# Fitting a minibinder to a YbjN domain, swap by swap

A phenylalanine juts from a helix of our target, a YbjN domain-containing protein from Comamonadaceae, offering its flat, greasy ring to a partner. Further along the site, a loop carries neighboring arginines. The starting design, a 90-residue minibinder, reaches both features with its first two helices and the loop between them.

Target sequence: MKPSTQDLITYLEQNDLKYAQRADNEDMVMLGFSTRRVSLSLLFVCEGRTVQLLCRLPFRAQHAQFNAVKDYFTHVNYLLKSGCFELDMRDGEMNMRSATFLSKERLSAEQAELLLLTVTHTVDEYISGLQDVLFRQETSSTAVNDNLAPLEAGVPPGVLVC

Starting binder: SEELKQTIDNILQLLDYIAQTLNKEGLPESIKYLREFVEDKDPEIRKIVNEGLDKILEMHKEGKPAEEMKEVIKETKEKLKKFLAENANN

Predicted starting complex, target first:
């Protein structure tokens, strides 16, 4: 087990977050995470100098929707400070992914928390626009605008704002 | 037939999303979204979906656990899959 995996587990346990390590790779840590709006499926991937977090999105794109999804993700990703939405062109699976780089292969609690909050807040913010692209066949620019409520102060999506 | 299959697949995904919003602030919006999606679909599809959604909303108001509402979602999905199988060759 990598030192960063142990650090992650320590963070999760200190915050009473339930997790499971994958049977085939103890450095991959699965976590269900509830926002106020939705339950999300998360996977931490701990490697020597990085920890990644993936959120599996709860939809699968059909081949006919790939161009619209690519356009939506391109618009949204340009606005993000970190991480990206991904489309697997082989089967239509979609994720939101971000990562942090480690000093001396150690993960701080602050790094784990920021990674967790950034990914979950970004998904929570943009998932409605993805629904519109997939199920209402809206343009990617319309879907982004509808998602970004009219009262935003011009802060790009994916920025933590108080 | 291909259009019907796509419509049913979309509804199944929206039902799976509702399952992730049970007892959370996203539930009313996710239910409203699916009702609107089926508004212009086959009357039998609308009936199956709206009956399932009405049961989920009733159970939510009664404070039922998410697992009971997930069973309603599963039943609704099975009815839609049966409808697709019966109508795929028409």
């Amino acid at each position: 087990m990598k030192p960063s995996t142990q650090d992650l587990i320590t963070y999760l346990e200190q915050n009473d977050l339930k997790y499971a390590q994958r049977a085939d790779n103890e450095d991959m840590v699965m976590l269900g995470f509830s926002t106020r709006r939705v339950s999300l499926s998360l996977l931490f991937v701990c490697e020597g100098r990085t920890v990644q977090l993936l959120c599996r999105l709860p939809f699968r794109a059909q081949h006919a929707q790939f161009n619209a999804v690519k356009d939506y993700f391109t618009h949204v990703n340009y606005l993000l400070k970190s991480g990206c939405f991904e489309l697997d062109m082989r089967d239509g699976e979609m994720n939101m992914r971000s990562a942090t780089f480690l000093s001396k292969e150690r993960l701080s609690a602050e790094q784990a928390e920021l990674l967790l909050l950034t990914v979950t807040h970004t998904v929570d913010e943009y998932i409605s626009g993805l629904q519109d692209v997939l199920f209402r066949q809206e343009t990617s620019s319309t879907a982004v605008n509808d998602n970004l409520a009219p009262l935003e102060a011009g802060v790009p999506p994916g920025v933590l704002v108080c | 037939s291909e259009e019907l299959k796509q419509t049913i697949d979309n509804i199944l995904q929206l039902l799976d999303y509702i399952a992730q919003t049970l007892n959370k602030e996203g539930l009313p919006e996710s239910i409203k979204y699916l009702r609107e999606f089926v508004e212009d679909k086959d009357p039998e599809i609308r009936k199956i979906v709206n009956e399932g959604l009405d049961k989920i909303l009733e159970m939510h108001k009664e404070g039922k656990p998410a697992e009971e509402m997930k069973e309603v979602i599963k039943e609704t999905k099975e009815k839609l899959k049966k409808f697709l199988a019966e109508n795929a060759n028409n």

Every structure and every effect on binding here is a computational prediction, not a measurement. Each variant applies one or more swaps to the parent sequence, meaning the best binder design so far.

## Y17L

Given Y17L, the variant is expected to fall far short of the parent sequence in binding the target. Y17, on the binder's first helix, nestles among target residues V38, P58, F59, I127 and Q131. Leucine reaches only F59 and Q131, which suggests that spanning this patch takes the broad aromatic ring.

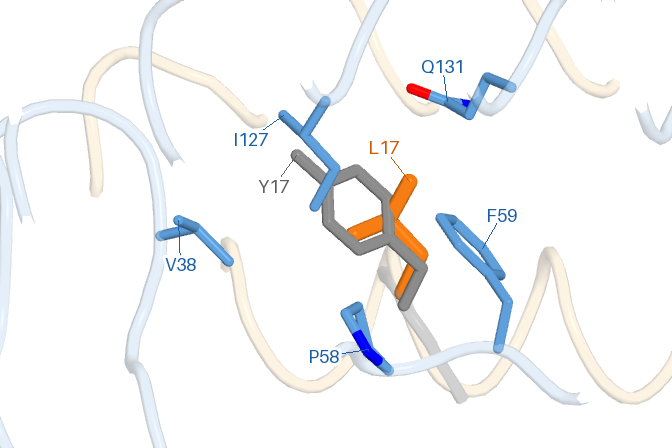
Y17L, with the old side chain in gray, the new one in orange, and target residues V38, P58, F59, I127 and Q131 in blue. Dashes in these pictures mark polar contacts in a single prediction; a bond that most other predictions lack is treated as absent in the text.

## Q6N+L14V

With Q6N+L14V, predicted binding comes out much weaker than for the parent sequence. Both swaps shorten first-helix side chains, though N6 still meets the target's Q62 and V14 its F135. Elsewhere, binder Q13 slips off target F59 and F135, and binder Y33 loses its hydrogen bond to the target's Q131 backbone. Despite some new contacts, the fit may be looser overall.

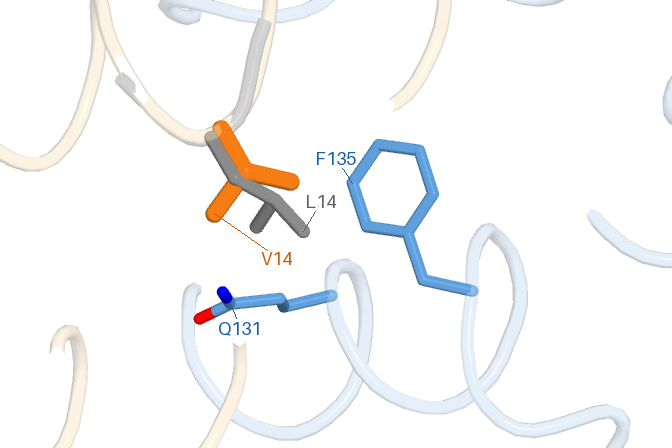
L14V beside target Q131 and F135.

## E25P+E29P

Of the two, the parent sequence and the E25P+E29P variant, the better predicted binder is the parent, by far. E25 in the binder's loop makes a salt bridge and a backbone hydrogen bond with target R36, while E29 on the second helix pairs with target R37. The variant cannot be placed reliably. Proline has neither a charge nor a backbone NH, so it may both remove these pairings and distort the chain.

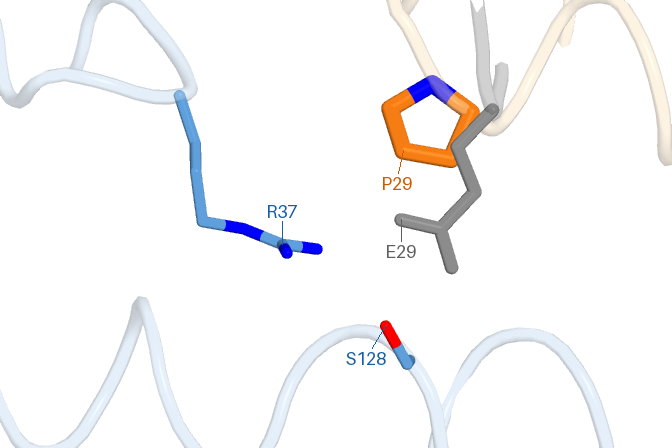
E29P, laid onto the parent's pose, with target R37 and S128.

## E25M+E29W+Y33W

Carrying E25M+E29W+Y33W, the modelled complex appears much less stable than the parent's. M25 rests against target T35 and R36, and the second-helix tryptophans spread over the target helix around Q131. But the salt bridges to target R36 and R37 vanish, the binder shifts, and its Y17 loses target I127 and Q131. The added bulk seems a poor trade.

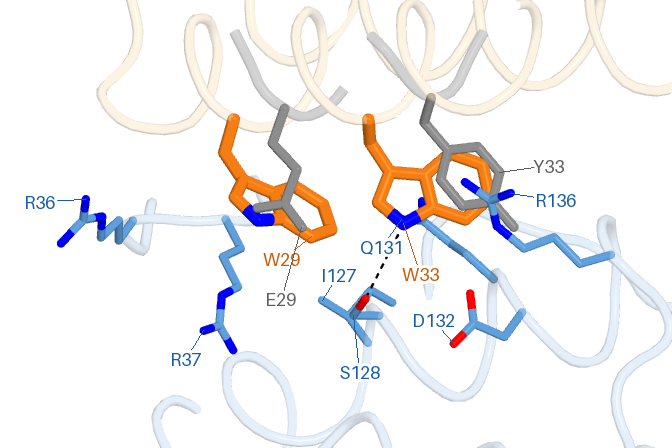
Y33W and E29W among target R36, R37, I127, S128, Q131, D132 and R136.

## Y17R+K24L+E25S

Next is Y17R+K24L+E25S, which is predicted to bind far more weakly than the parent sequence. Its placement is uncertain, so only the old contacts offer clues. Arginine brings charge to the largely nonpolar patch under binder Y17. The loop swaps remove the side chains that hydrogen-bond to target S34 and form a salt bridge with target R36.

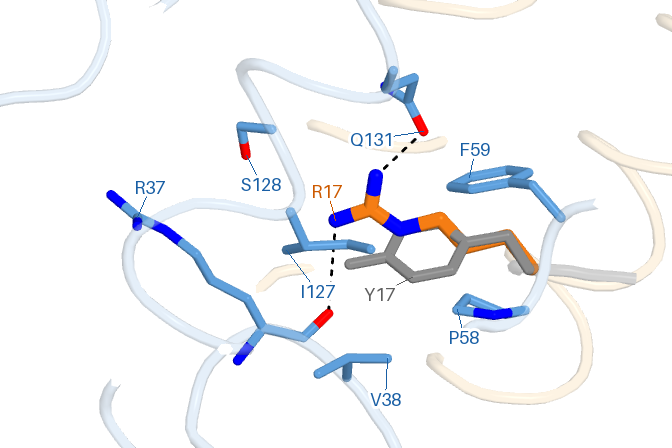
Y17R with target R37, V38, P58, F59, I127, S128 and Q131.

## K24E+E29I+Y33W

Given K24E+E29I+Y33W, the variant is expected to trail the parent sequence by a wide margin. No dependable binding geometry emerges. The swaps reverse a charge in the binder's loop, remove the acidic partner of target R37, and discard the tyrosine that hydrogen-bonds to target Q131 and D132. Any of these could contribute.

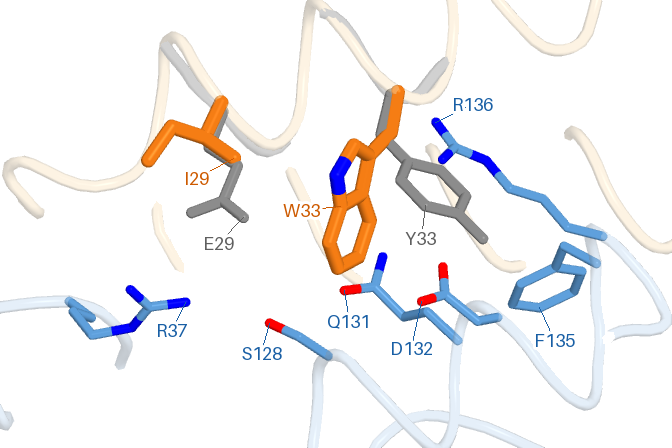
Y33W and E29I, laid onto the parent's pose, with target R37, S128, Q131, D132, F135 and R136.

## Q20L

With Q20L, computed binding comes out stronger than for the parent sequence. Position 20, late in the first helix, keeps its backbone hydrogen bond to target S39, and leucine adds packing against S39 and P58. Its shape appears to suit the surface beside that nonpolar proline ring. This variant becomes the parent sequence.

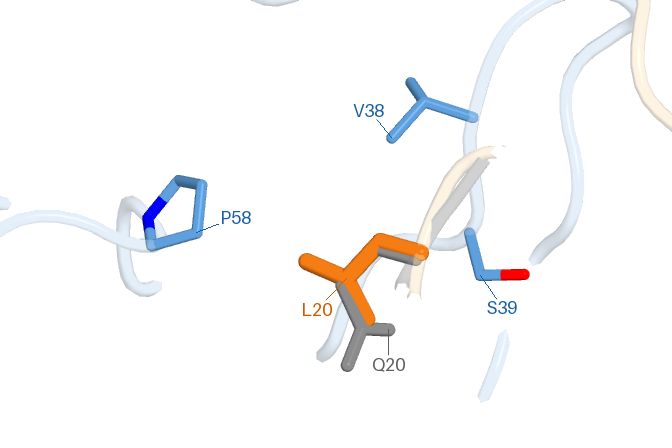
Q20L beside target V38, S39 and P58.

## G26K

Between the parent sequence and the G26K variant, neither is clearly the better predicted binder. At the start of the second helix, lysine keeps the backbone hydrogen bond to target R37 and gains a salt bridge to target D124. It also puts a positive charge beside R37, and binder L20 and K24 lose their packing against target S39. Gains and losses may cancel, and glycine stays.

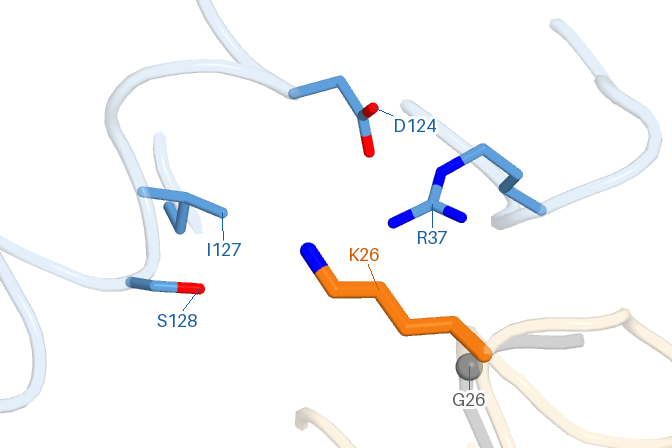
G26K with target R37, D124, I127 and S128.

## L14Y+K24R+E29F

Carrying L14Y+K24R+E29F, the predicted complex appears far less stable than the parent's. In the parent, L14 touches target F135, K24 lies along the target's S34 to S39 stretch, and E29 pairs with target R37. All the replacements are larger, and phenylalanine cannot make a salt bridge. Crowding and lost charge pairing are plausible causes, but the structure is too uncertain to tell.

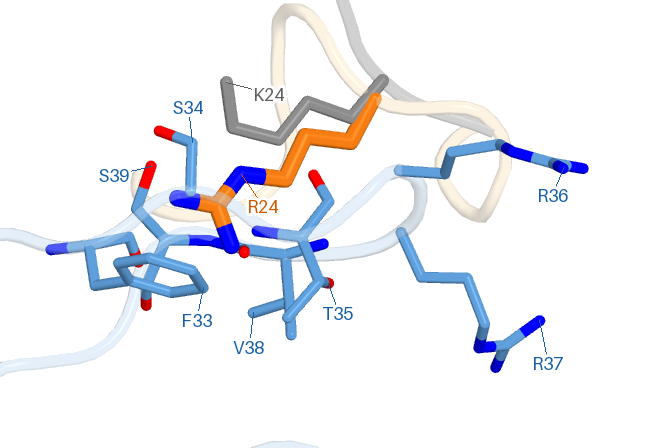
K24R, laid onto the parent's pose, with target residues F33 through S39.

## N10R+L14I+E25K

The N10R+L14I+E25K variant is computed to bind much more weakly than the parent sequence. In the parent, first-helix residues N10 and L14 touch target F135, and N10 hydrogen-bonds to target E138. The variant has no trustworthy placement. One possible cost is repulsion, since K25 would bring positive charge next to target R36 and R37.

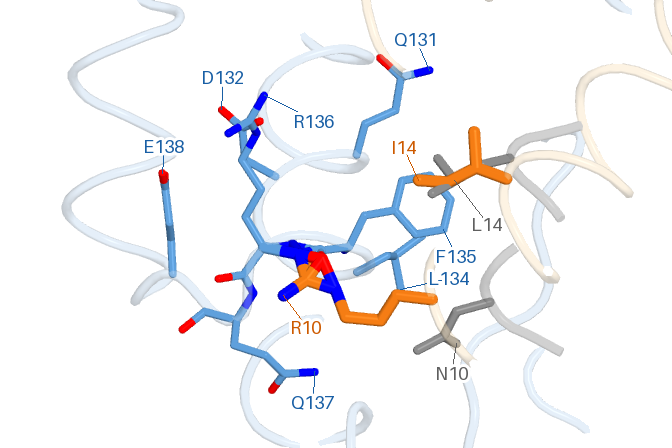
N10R and L14I near target Q131, L134, F135, R136 and E138.

## Q6N+N10L+K24V

Given Q6N+N10L+K24V, the variant is expected to surpass the parent sequence in binding the target. N6 adds a backbone-involving hydrogen bond with target Q62. L10 gives up the bond to target E138 and lies against Q62 and F135, while V24 tucks against target R36, R37 and V38.

Nonpolar side chains plausibly suit the target's F135 and V38, though no single swap can take the credit. All three join the parent sequence.

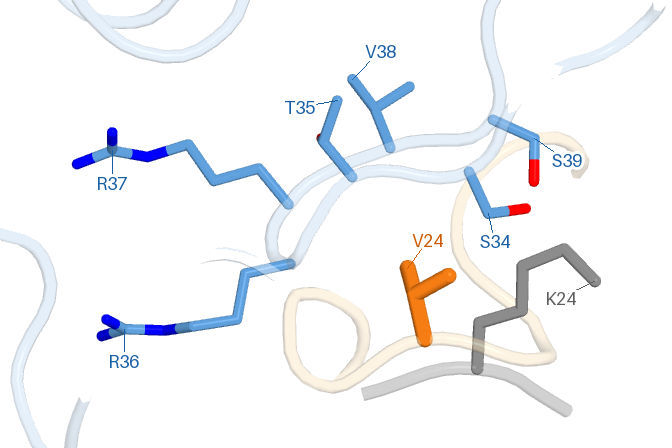
K24V along target residues S34 through S39.

## F37Y

With F37Y, predicted binding comes out about equal to that of the parent sequence. Either ring at this second-helix position leans on target F135, and the added hydroxyl finds no evident partner. The parent keeps F37.

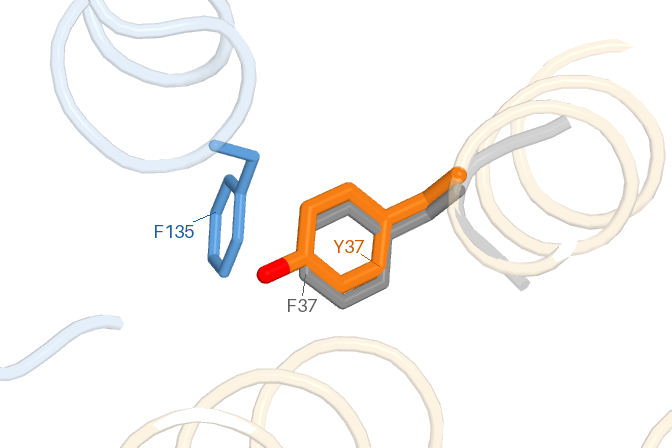
F37Y next to target F135.

## N6Q+D9E+L20M

Of the parent sequence and the N6Q+D9E+L20M variant, the parent is predicted to be the better binder. On the first helix, Q6 hydrogen-bonds to target Q62 but no longer packs against it, and E9 only grazes Q62 where D9 made a hydrogen bond. M20 still covers target V38 and P58 but keeps only part of the hydrogen bonding to S39. The longer side chains may fit less neatly.

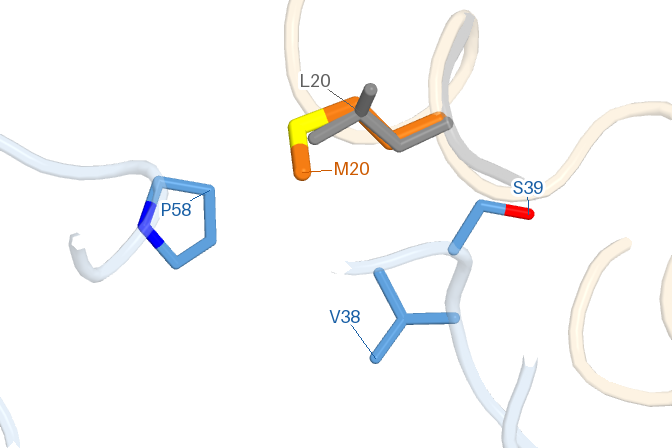
L20M beside target V38, S39 and P58.

## L20I

Carrying L20I, the modelled complex appears less stable than the parent's. Isoleucine also meets target V38 and P58, but some hydrogen bonding to S39 goes, and binder V24 loses touch with target R36. Because the two side chains are isomers, shape is the likely issue: isoleucine branches closer to the backbone.

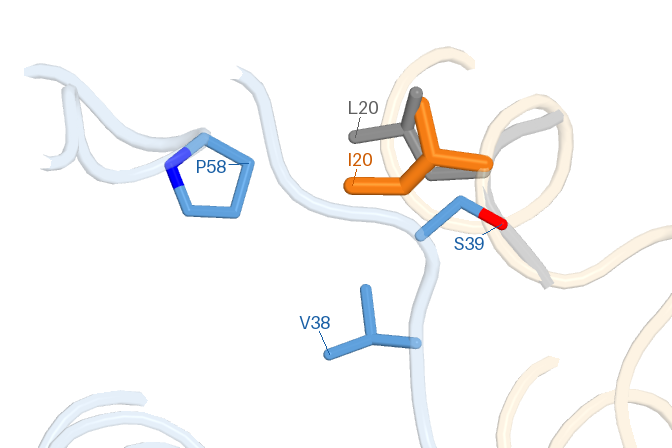
L20I beside target V38, S39 and P58.

## Y33L+M59L

Next comes Y33L+M59L, which is predicted to bind more strongly than the parent sequence. L33 gives up tyrosine's hydrogen bonds to target Q131 and D132 but still rests on Q131, F135 and R136. Meanwhile, binder Y17 picks up a hydrogen bond to target Q131, which may compensate.

Binder position 59, on the third helix, has no consistent target contact before or after, though an indirect effect is possible. Both swaps are carried forward.

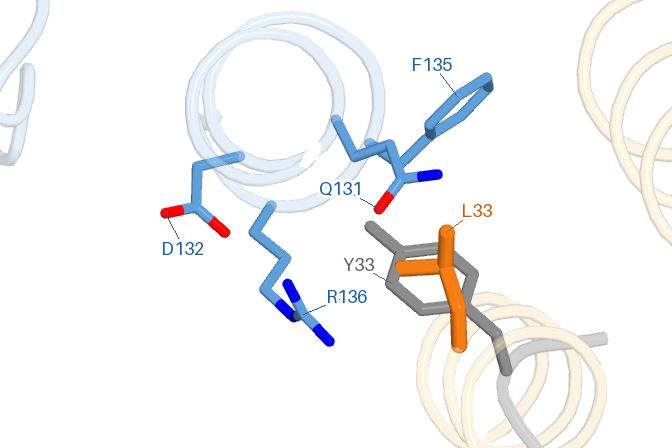
Y33L with target Q131, D132, F135 and R136.

## Y17I+E36W

Given Y17I+E36W, binding is expected to fall far below that of the parent sequence. The swaps remove the ring that spans the target's V38, P58, F59 and I127, along with the second-helix glutamate that pairs with target R136. The new arrangement is unresolved, but the result fits the earlier losses when binder Y17 is replaced.

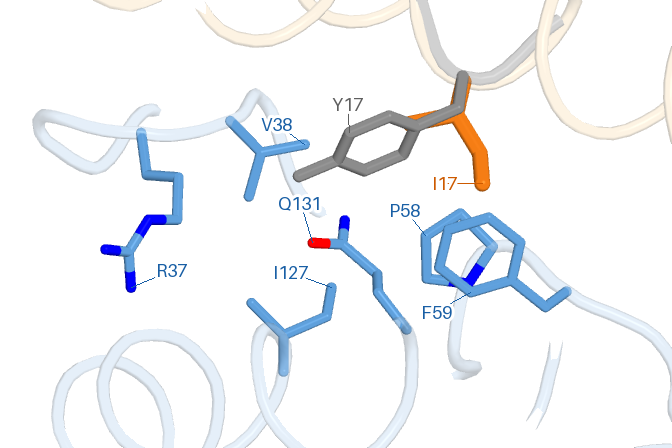
Y17I, laid onto the parent's pose, with target R37, V38, P58, F59, I127 and Q131.

## E51D+E62A

With E51D+E62A, computed binding comes out roughly level with the parent sequence. Both positions lie on the binder's third helix and make no lasting target contact in either form, which probably explains the tie. Binder L33 loses its packing against target R136 at no apparent cost. Neither swap is kept.

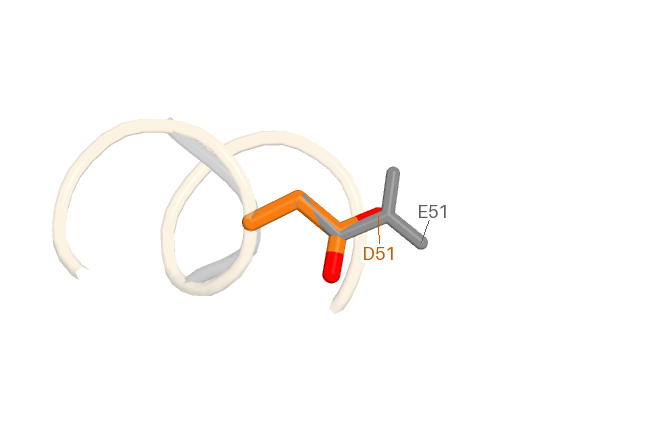
E51D on the binder, with no target residue close enough to draw.

## The final design

The best design carries Q6N+N10L+Q20L+K24V+Y33L+M59L. It is predicted to bind far better than the starting binder, and its interface is modelled with confidence.

Final binder: SEELKNTIDLILQLLDYIALTLNVEGLPESIKLLREFVEDKDPEIRKIVNEGLDKILELHKEGKPAEEMKEVIKETKEKLKKFLAENANN

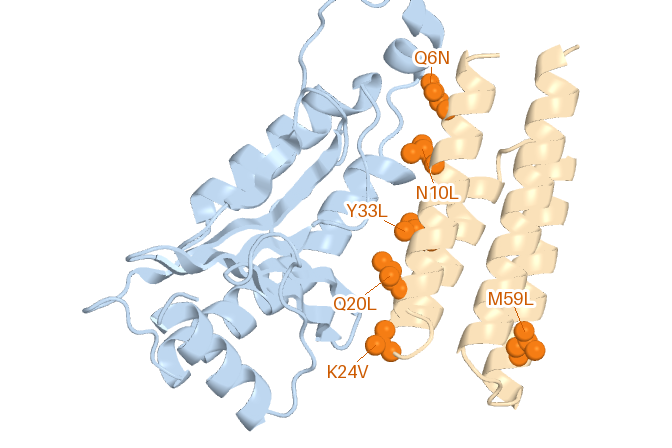
The whole final complex, with the target in pale blue, the binder in pale orange, and side chains that differ from the start as orange spheres.

## What this target wants

The predictions favor a tyrosine at binder position 17, covering target V38, P58, F59 and I127 and hydrogen-bonding to Q131. Beside it, binder position 20 does better with leucine than with glutamine or isoleucine.

Around target F135, the favored design sets a nonpolar cradle of L10, L14, L33 and F37, with tyrosine tolerated at 37. At one edge, the binder's short polar N6 and D9 meet target Q62. At the other, its compact V24 fits against the target's arginine loop. Binder glutamates E25, E29 and E36 pair with target R36, R37 and R136, respectively.

The predictions argue against replacing binder Y17. Every variant that changes binder L14 or removes one of those glutamates also fares much worse, though always alongside other swaps, so their individual weights are uncertain. The same caution applies to prolines in and near the binder's loop and to tryptophans on its second helix. Overall, the favored approach is to keep the tyrosine and the charge pairs, and fill in around them with modestly sized nonpolar side chains.